Client: The target is Enolase-phosphatase E1 from Clastoptera arizonana: MLNYAKYKCVFDLYFSIYDDVEPCLQKWKNLGKSICVYSSGSVQAQKLLFGKTEKGNLLPLFSAYFDTNVGQKIESKSYTRIAQKLNCQPKDILFLTDVSKEARAAAEAGLQAVLLSRPGNAPLSSQDYKDFLVISNFNELNVL

The starting nanobody, numbered sequentially, is: EVQLVESGGGLVQAGGSLRLSCVASGIAFSDLYLAWYRQPPGNERDWVATILPLSTHYADSVKGRFTVSRDNAKNTLYLQMNSLEPEDTATYYCWDWLRKIWGQGTLVTVSS

Structure prediction before any mutation:
């Protein structure tokens, strides 16, 4: 139980456009989760976008920011480096993405990868459902 | 410790129905992210369905024939299997996504 109580949560910047994201991040932070961003957009761009959103300034929610300076999102070594920079074991990192190749790279590095199936996105494959926990939105992660 | 125990498997004729159960112990059922998988004889394990607190997802091969449900009071996940075909013959397993725990499996044999 409480596996999520130990996790550092890492997600991509573009998830911020969905209405479920900000309330869930606030809930997770209040439960003591460390929340990090990993995006192909530069750390500077990430901070600009999160500093002024429709939901206000979200920067206080985040503990760390990563971009492609740590590596490409489809390379497993990138996630190994993230775990090292966060000073935690890969298995203690929950990585949220809607890109199958990213989830596979993260899982190869030992992270707990979860795939998002958002409305309007290309369907995930049967293999994706076989290999990963697939959720439709952040509310489906019960972090009690 | 968390344990998953499947039951309800058996021999059934094609076209028939069967309901499998997966009883979870050692944790509150509302915290479980579970799936059903099956392994046909001599083949690799295949995904059947995933159940989340507010949604379910099914493999195309079982959609419309199989239904997942849960009874939180009994800490039990169900797989209702209708219109069974010989291709559904397999050992069926319950899987916990977060804890990476398998049950022991229950054998379903569908005969013509």
């Amino acid at each position: 139980m409480l596996n999520y109580a130990k996790y550092k949560c890492v997600f991509d910047l573009y998830f911020s456009i969905y209405d479920d994201v900000e309330p869930c991040l606030q809930k997770w932070k209040n439960l003591g989760k460390s929340i990090c961003v990993y995006s192909s957009g530069s750390v500077q761009a990430q901070k600009l976008l999160f500093g002024k959103t429709e939901k206000g300034n979200l920067l206080p929610l985040f503990s760390a920011y990563f971009d492609t300076n740590v590596g490409q999102k489809i390379e497993s070594k990138s996630y190994t480096r993230i775990a090292q920079k966060l000073n935690c074991q890969p298995k203690d990192i929950l990585f949220l993405t809607d890109v199958s190749k990213e989830a596979r790279a993260a899982a190869e590095a030992g992270l707990q990868a979860v795939l998002l199936s958002r409305p309007g996105n290309a369907p995930l494959s049967s293999q994706d459902y076989k290999d990963f926990l697939v959720i439709s939105n952040f509310n489906e992660l019960n972090v009690l | 410790e968390v344990q998953l125990v499947e039951s309800g498997g058996g021999l059934v004729q094609a076209g028939g129905s069967l309901r499998l159960s997966c009883v979870a112990s050692g944790i509150a059922f509302s915290d479980l992210y579970l799936a059903w998988y099956r392994q046909p004889p001599g083949n690799e394990r295949d995904w059947v369905a995933t159940i989340l607190p507010l949604s379910t997802h099914y493999a195309d091969s079982v959609k419309g024939r199989f239904t997942v449900s849960r009874d939180n009071a009994k800490n039990t996940l169900y797989l209702q299997m209708n219109s069974l075909e010989p291709e559904d013959t397999a050992t069926y397993y319950c899987w916990d996504w977060l804890r990476k725990i398998w049950g022991q499996g229950t054998l379903v044999t569908v005969s013509s």

Consultant: Every structure and change in binding discussed here is predicted, not measured.

Client: Do the binder swaps Thr50Asp, Leu54Phe and Ser55His loosen its hold on the target?

Consultant: Yes, the predicted hold is reduced. In CDR2, Phe54 and His55 pack against target Glu140, and His55 keeps serine's hydrogen bond to it. Thr50 grazed target Leu133, while Asp50 makes no steady contact. A charge near that greasy side chain may cost more than the packing earns.

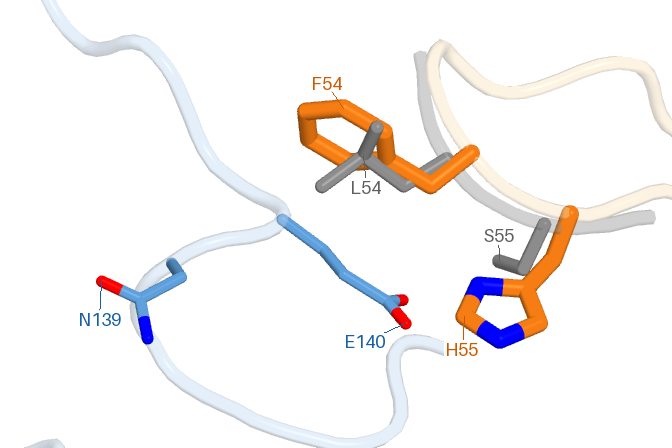
Ser55His and Leu54Phe by target Asn139 and Glu140, with old side chains gray, new ones orange and target residues blue. Here and below, any dashes link polar atoms that lie close in one sampled model; the discussion ignores those that don't recur across predictions.

Client: Does the Tyr33Gln, Leu52Arg variant lose affinity?

Consultant: Yes, predicted affinity is lost, and the binder's placement becomes uncertain. In the parent, CDR1's Tyr33 packs on target Leu133 and Leu141 and hydrogen-bonds to the backbone of Glu140 and Asn142, while Leu52 rests on target Ile135 and Glu140. Both swaps trade nonpolar surface for flexible polar groups, so either could be responsible.

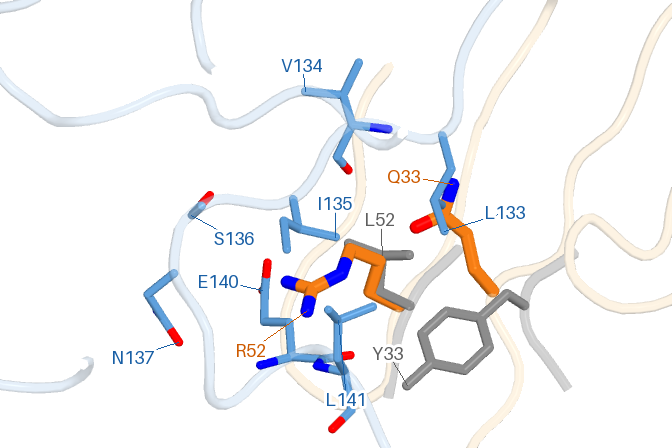
Tyr33Gln and Leu52Arg, laid onto the parent's pose near target Leu133, Ile135, Glu140 and Leu141.

Client: Tell me what Leu54Phe with Arg99Tyr does to affinity.

Consultant: It leaves predicted affinity about unchanged. Leu54 only brushed target Glu140; Phe54 packs on it and Asn139, and its backbone hydrogen-bonds to Glu140. In CDR3, position 99 trades a faint touch on target Asn3 for packing on Met1. The added contacts bring no clear benefit, so the parent stays.

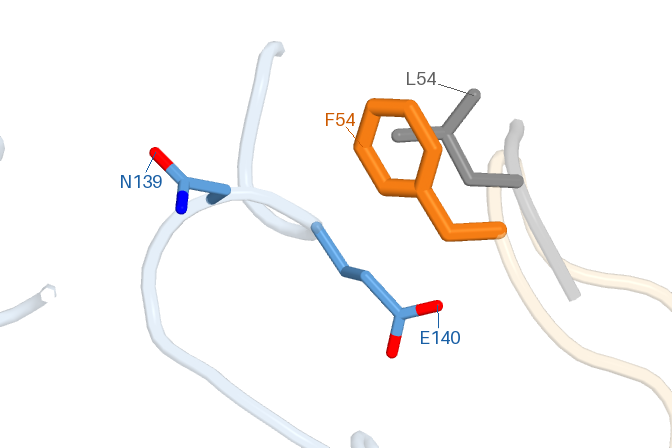
Leu54Phe beside target Asn139 and Glu140.

Client: Do Ile27Gln, Trp97Val and Arg99Met weaken the hold?

Consultant: Yes, the predicted hold is greatly reduced, with no reliable pose. Ile27 had no steady contact and Arg99 very little, but CDR3's Trp97 lay across target Asp131, Phe132 and Leu133. Valine is probably too small to replace that broad ring.

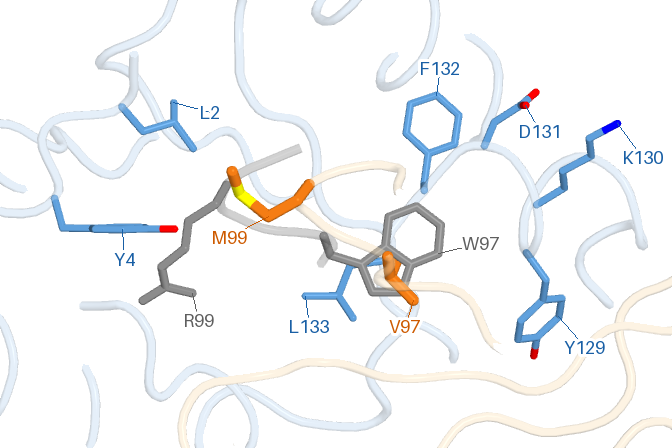
Trp97Val and Arg99Met near target Leu2, Tyr4 and Asp131 through Leu133.

Client: Does the Leu52Met, Ser55Met, Trp97Tyr variant lose affinity?

Consultant: Yes, a great deal is predicted to go, and no dependable pose emerges. Tyrosine is aromatic but smaller than Trp97, and methionine cannot reproduce Ser55's hydroxyl bond to target Glu140. With Leu52 changed too, the causes can't be separated.

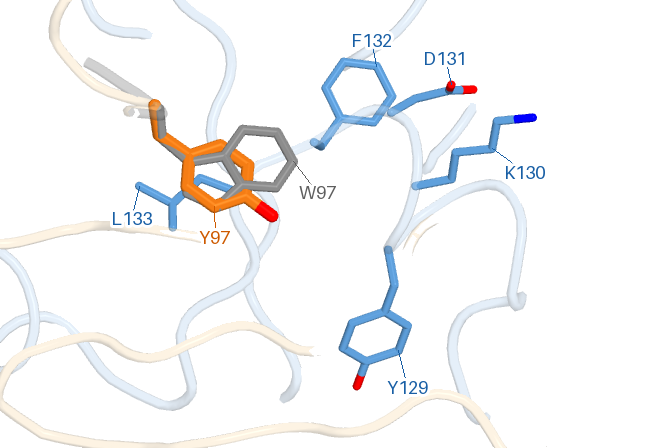
Trp97Tyr, laid onto the parent's pose beside target Tyr129 through Leu133.

Client: Tell me what Tyr33Lys, Leu52Asp and Leu98Ile do to affinity.

Consultant: They lower it in the prediction, leaving the pose unsettled. Tyr33's ring is gone, Asp52 would bring negative charge close to target Glu140, and isoleucine reshapes the CDR3 side chain that leaned on target Tyr4. Any of these might hurt.

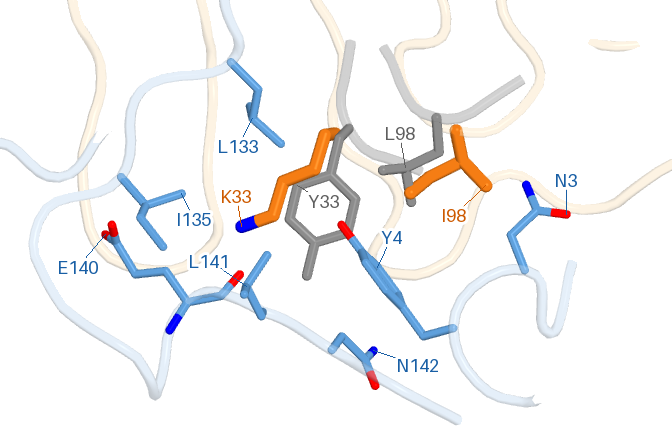
Tyr33Lys and Leu98Ile, laid onto the parent's pose near target Tyr4, Leu133 and Leu141.

Client: Do Leu54Arg and Arg99Phe reduce the binder's grip?

Consultant: Yes, the predicted grip falls sharply, and the binder finds no convincing position. The old side chains only skimmed target Glu140 and Asn3, so their contacts don't explain it.

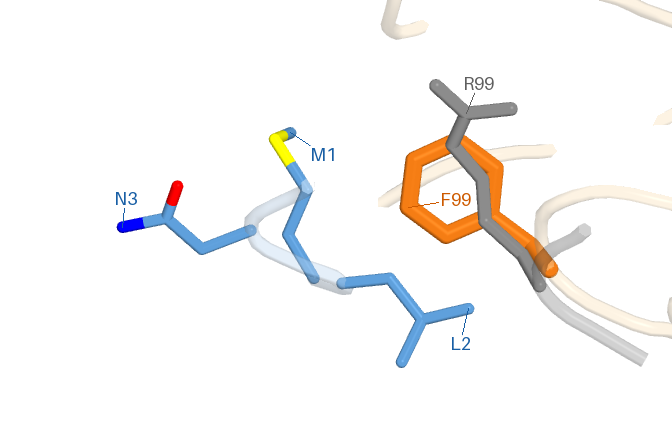
Arg99Phe near target Met1, Leu2 and Asn3.

Client: Does the Asp31Asn, Trp97Ile variant lose affinity?

Consultant: Yes, the predicted loss is large, without a trustworthy pose. Asp31 packed on target Met1, and asparagine is similar in size. Replacing Trp97 is the likelier cause: isoleucine is greasy but offers no flat face to target Asp131 through Leu133.

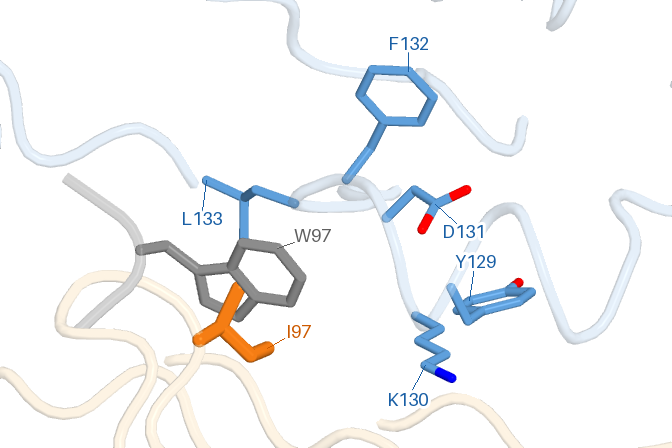
Trp97Ile beside target Tyr129 through Leu133.

Client: Tell me what Ser30Glu, Tyr33Phe and Trp97Gln do to affinity.

Consultant: They lower predicted affinity steeply, and the pose is again uncertain. Ser30 had no steady contact. Phe33 lacks tyrosine's hydrogen-bonding hydroxyl, and Gln97 gives up the large ring. Every design replacing Trp97 has fared badly, though always alongside other swaps.

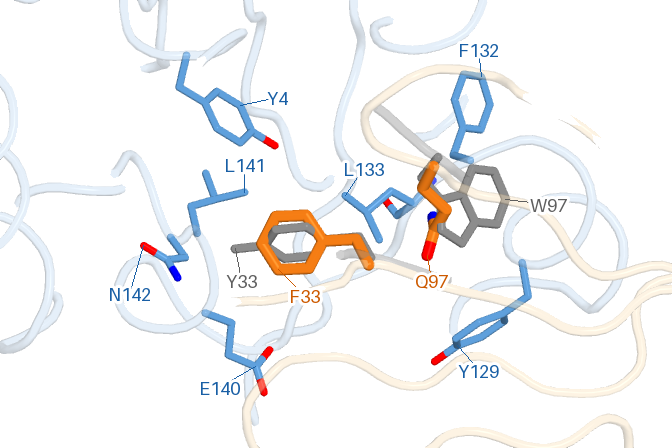
Tyr33Phe and Trp97Gln, laid onto the parent's pose near target Phe132, Leu133, Glu140 and Asn142.

Client: Do Leu54Lys and Arg99Gln loosen the hold?

Consultant: Yes, the modelled hold is reduced. Light touches on target Glu140 and Asn3 disappear, and Lys54 forms no salt bridge with Glu140. Placing an opposite charge nearby evidently doesn't guarantee a pairing.

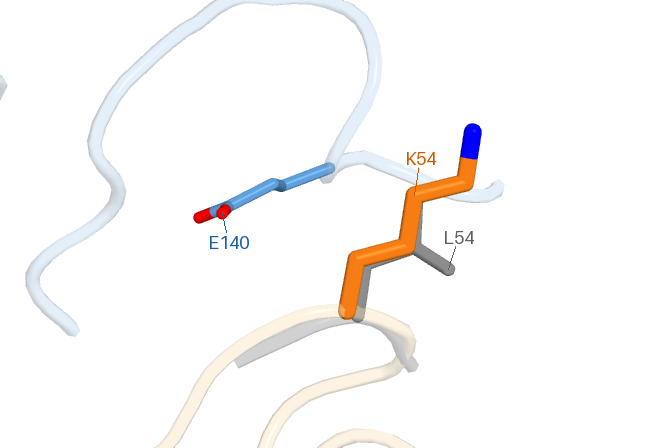
Leu54Lys near target Glu140.

Client: Does the Leu52Lys, Ser55Asn variant lose affinity?

Consultant: No, it gains predicted affinity and becomes the parent. Lys52 gives up leucine's packing on target Ile135, but packs on Leu133, hydrogen-bonds to the Val134 backbone and forms a salt bridge with Glu140. Asn55 keeps the hydrogen bond to Glu140. Lysine seems well suited, with a nonpolar stem for the leucine and a charged tip for the acid, although the swaps come together.

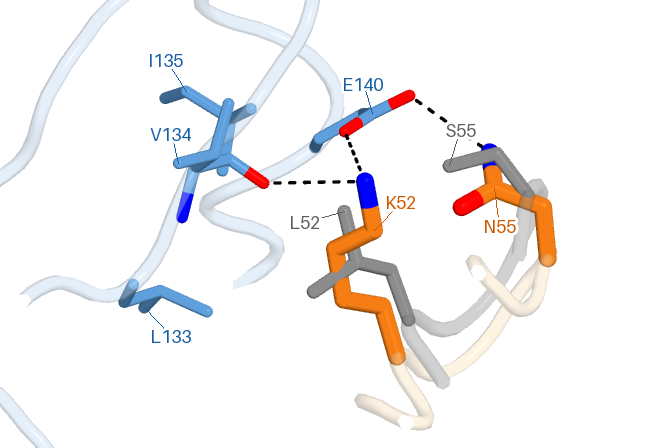
Leu52Lys and Ser55Asn with target Leu133, Val134, Ile135 and Glu140.

Client: Tell me what Leu98Phe with Arg99Ser does to affinity.

Consultant: It raises predicted affinity, and both swaps carry forward. Leu98 packed on target Tyr4, whereas Phe98 settles against Tyr7, Val114, Leu133 and Val143, retaining a backbone hydrogen bond to Gln112. Ser99 makes no steady contact, so the ring filling this hydrophobic patch is the probable reason.

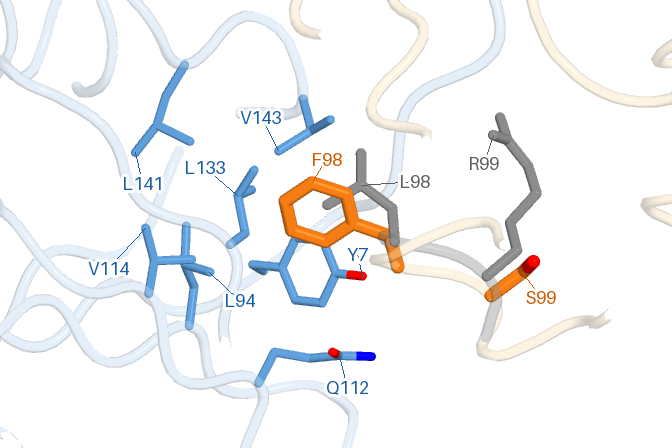
Leu98Phe and Arg99Ser near target Tyr7, Gln112, Val114, Leu133 and Val143.

Client: Do Asn55Ser and Phe98Leu weaken the hold?

Consultant: Yes, the predicted hold is reduced. Ser55 still hydrogen-bonds to target Glu140 and Leu98's backbone to Gln112, but the ring's packing is lost. That points to Phe98 mattering.

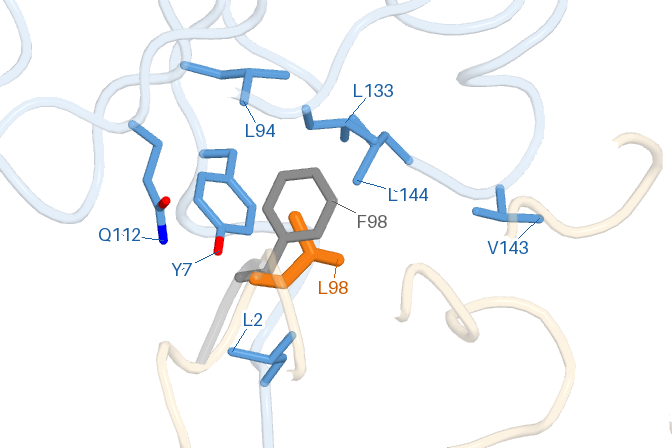
Phe98Leu near target Tyr7, Gln112, Leu133 and Val143.

Client: Does the Gly26Leu, Ser30Thr, Tyr33Met variant lose affinity?

Consultant: Yes, it is predicted to lose a lot. Met33 still touches target Leu133, but loses tyrosine's packing on Val143 and its bonds to the Glu140 and Asn142 backbone. The binder shifts, and its Asn55 lets go of Glu140. Positions 26 and 30 had little or no contact, suggesting that Tyr33 anchors the pose.

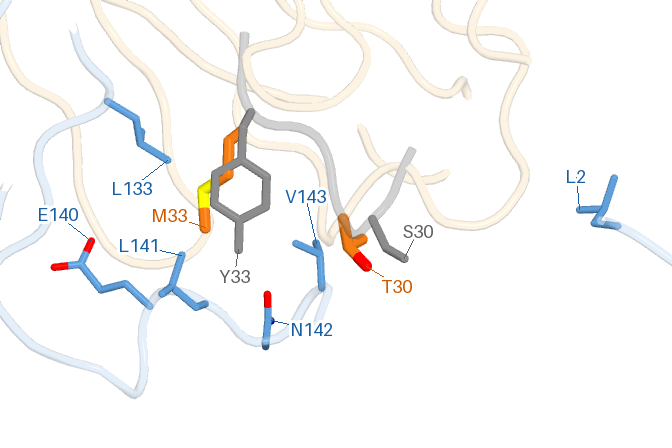
Tyr33Met and Ser30Thr near target Leu133 and Glu140 through Val143.

Client: Tell me what Asp31Asn with Phe98Val does to affinity.

Consultant: It lowers predicted affinity. Val98 only grazes target Leu2, losing the hydrophobic patch and the Gln112 bond, and Asn31 drops aspartate's faint contacts. Binder Tyr37 gains packing on target Lys130, while Tyr33 slips off Val143. Valine appears too short for position 98.

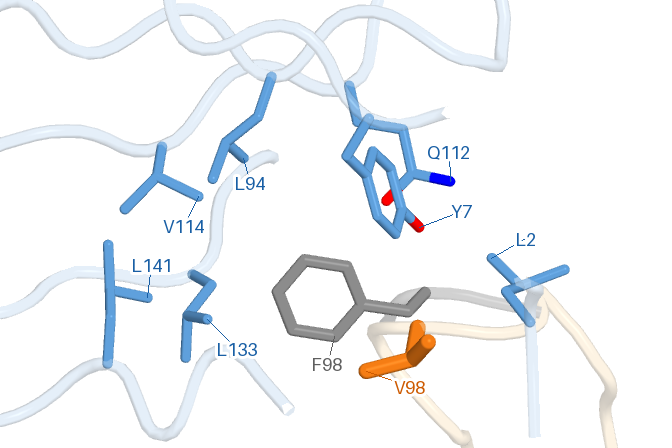
Phe98Val near target Leu2, Tyr7, Gln112, Val114 and Leu133.

Client: Do Phe29Leu, Asp31Glu and Ser99Arg reduce the hold?

Consultant: No, the predicted hold becomes firmer, and all three are kept. None of the new side chains steadily touches the target, and Asp31's slight contacts vanish, so the contacts don't explain the gain.

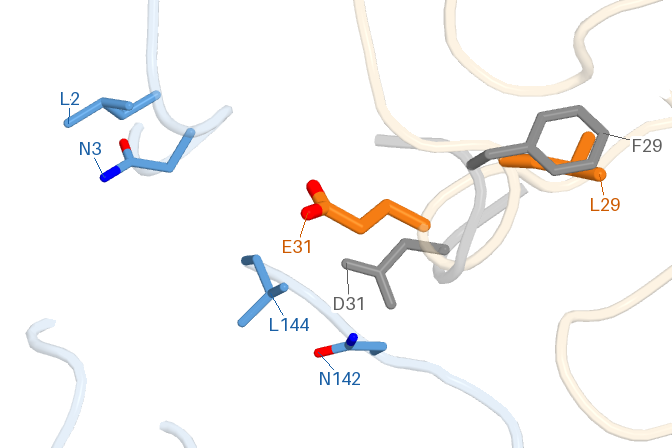
Asp31Glu and Phe29Leu near target Leu2, Asn3, Asn142 and Leu144.

Client: Which design is best overall?

Consultant: That last one, predicted to bind far better than the start, with a confidently modelled interface. It carries Phe29Leu, Asp31Glu, Leu52Lys, Ser55Asn and Leu98Phe, with Arg99 restored: EVQLVESGGGLVQAGGSLRLSCVASGIALSELYLAWYRQPPGNERDWVATIKPLNTHYADSVKGRFTVSRDNAKNTLYLQMNSLEPEDTATYYCWDWFRKIWGQGTLVTVSS

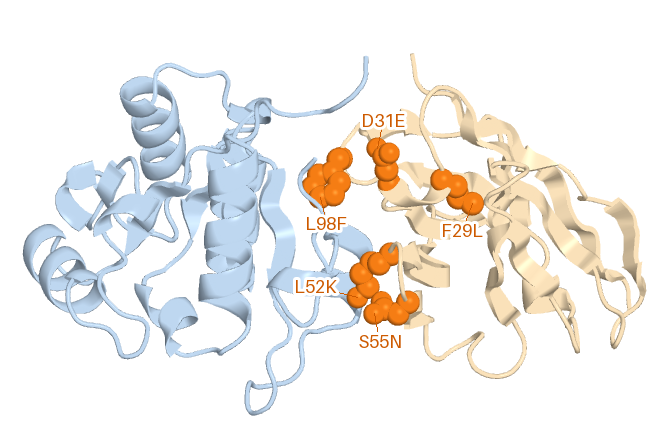
The final complex, with the target pale blue, the binder pale orange and side chains that differ from the start as orange spheres.

Client: What does this target want from a binder?

Consultant: The predictions favor aromatic side chains around target Leu133. Binder Trp97 covers Asp131 through Leu133, Phe98 packs on Leu94, Val114 and Leu133 in the final design, and Tyr33 combines packing with hydrogen bonds to the target backbone. At target Glu140, they favor lysine at binder position 52 and a small hydrogen-bonding residue such as asparagine at 55.

Binder Tyr37, Glu44, Arg45 and Trp47 hold target Lys130, with Glu44 supplying a salt bridge, and binder Trp47 and His57 pack on target Tyr129. No design varies these.

The predictions argue against replacing Tyr33 or Trp97, shrinking Phe98, or putting an acid at 50 or 52 or a positive charge at 54, though each of those judgments rests on combined swaps.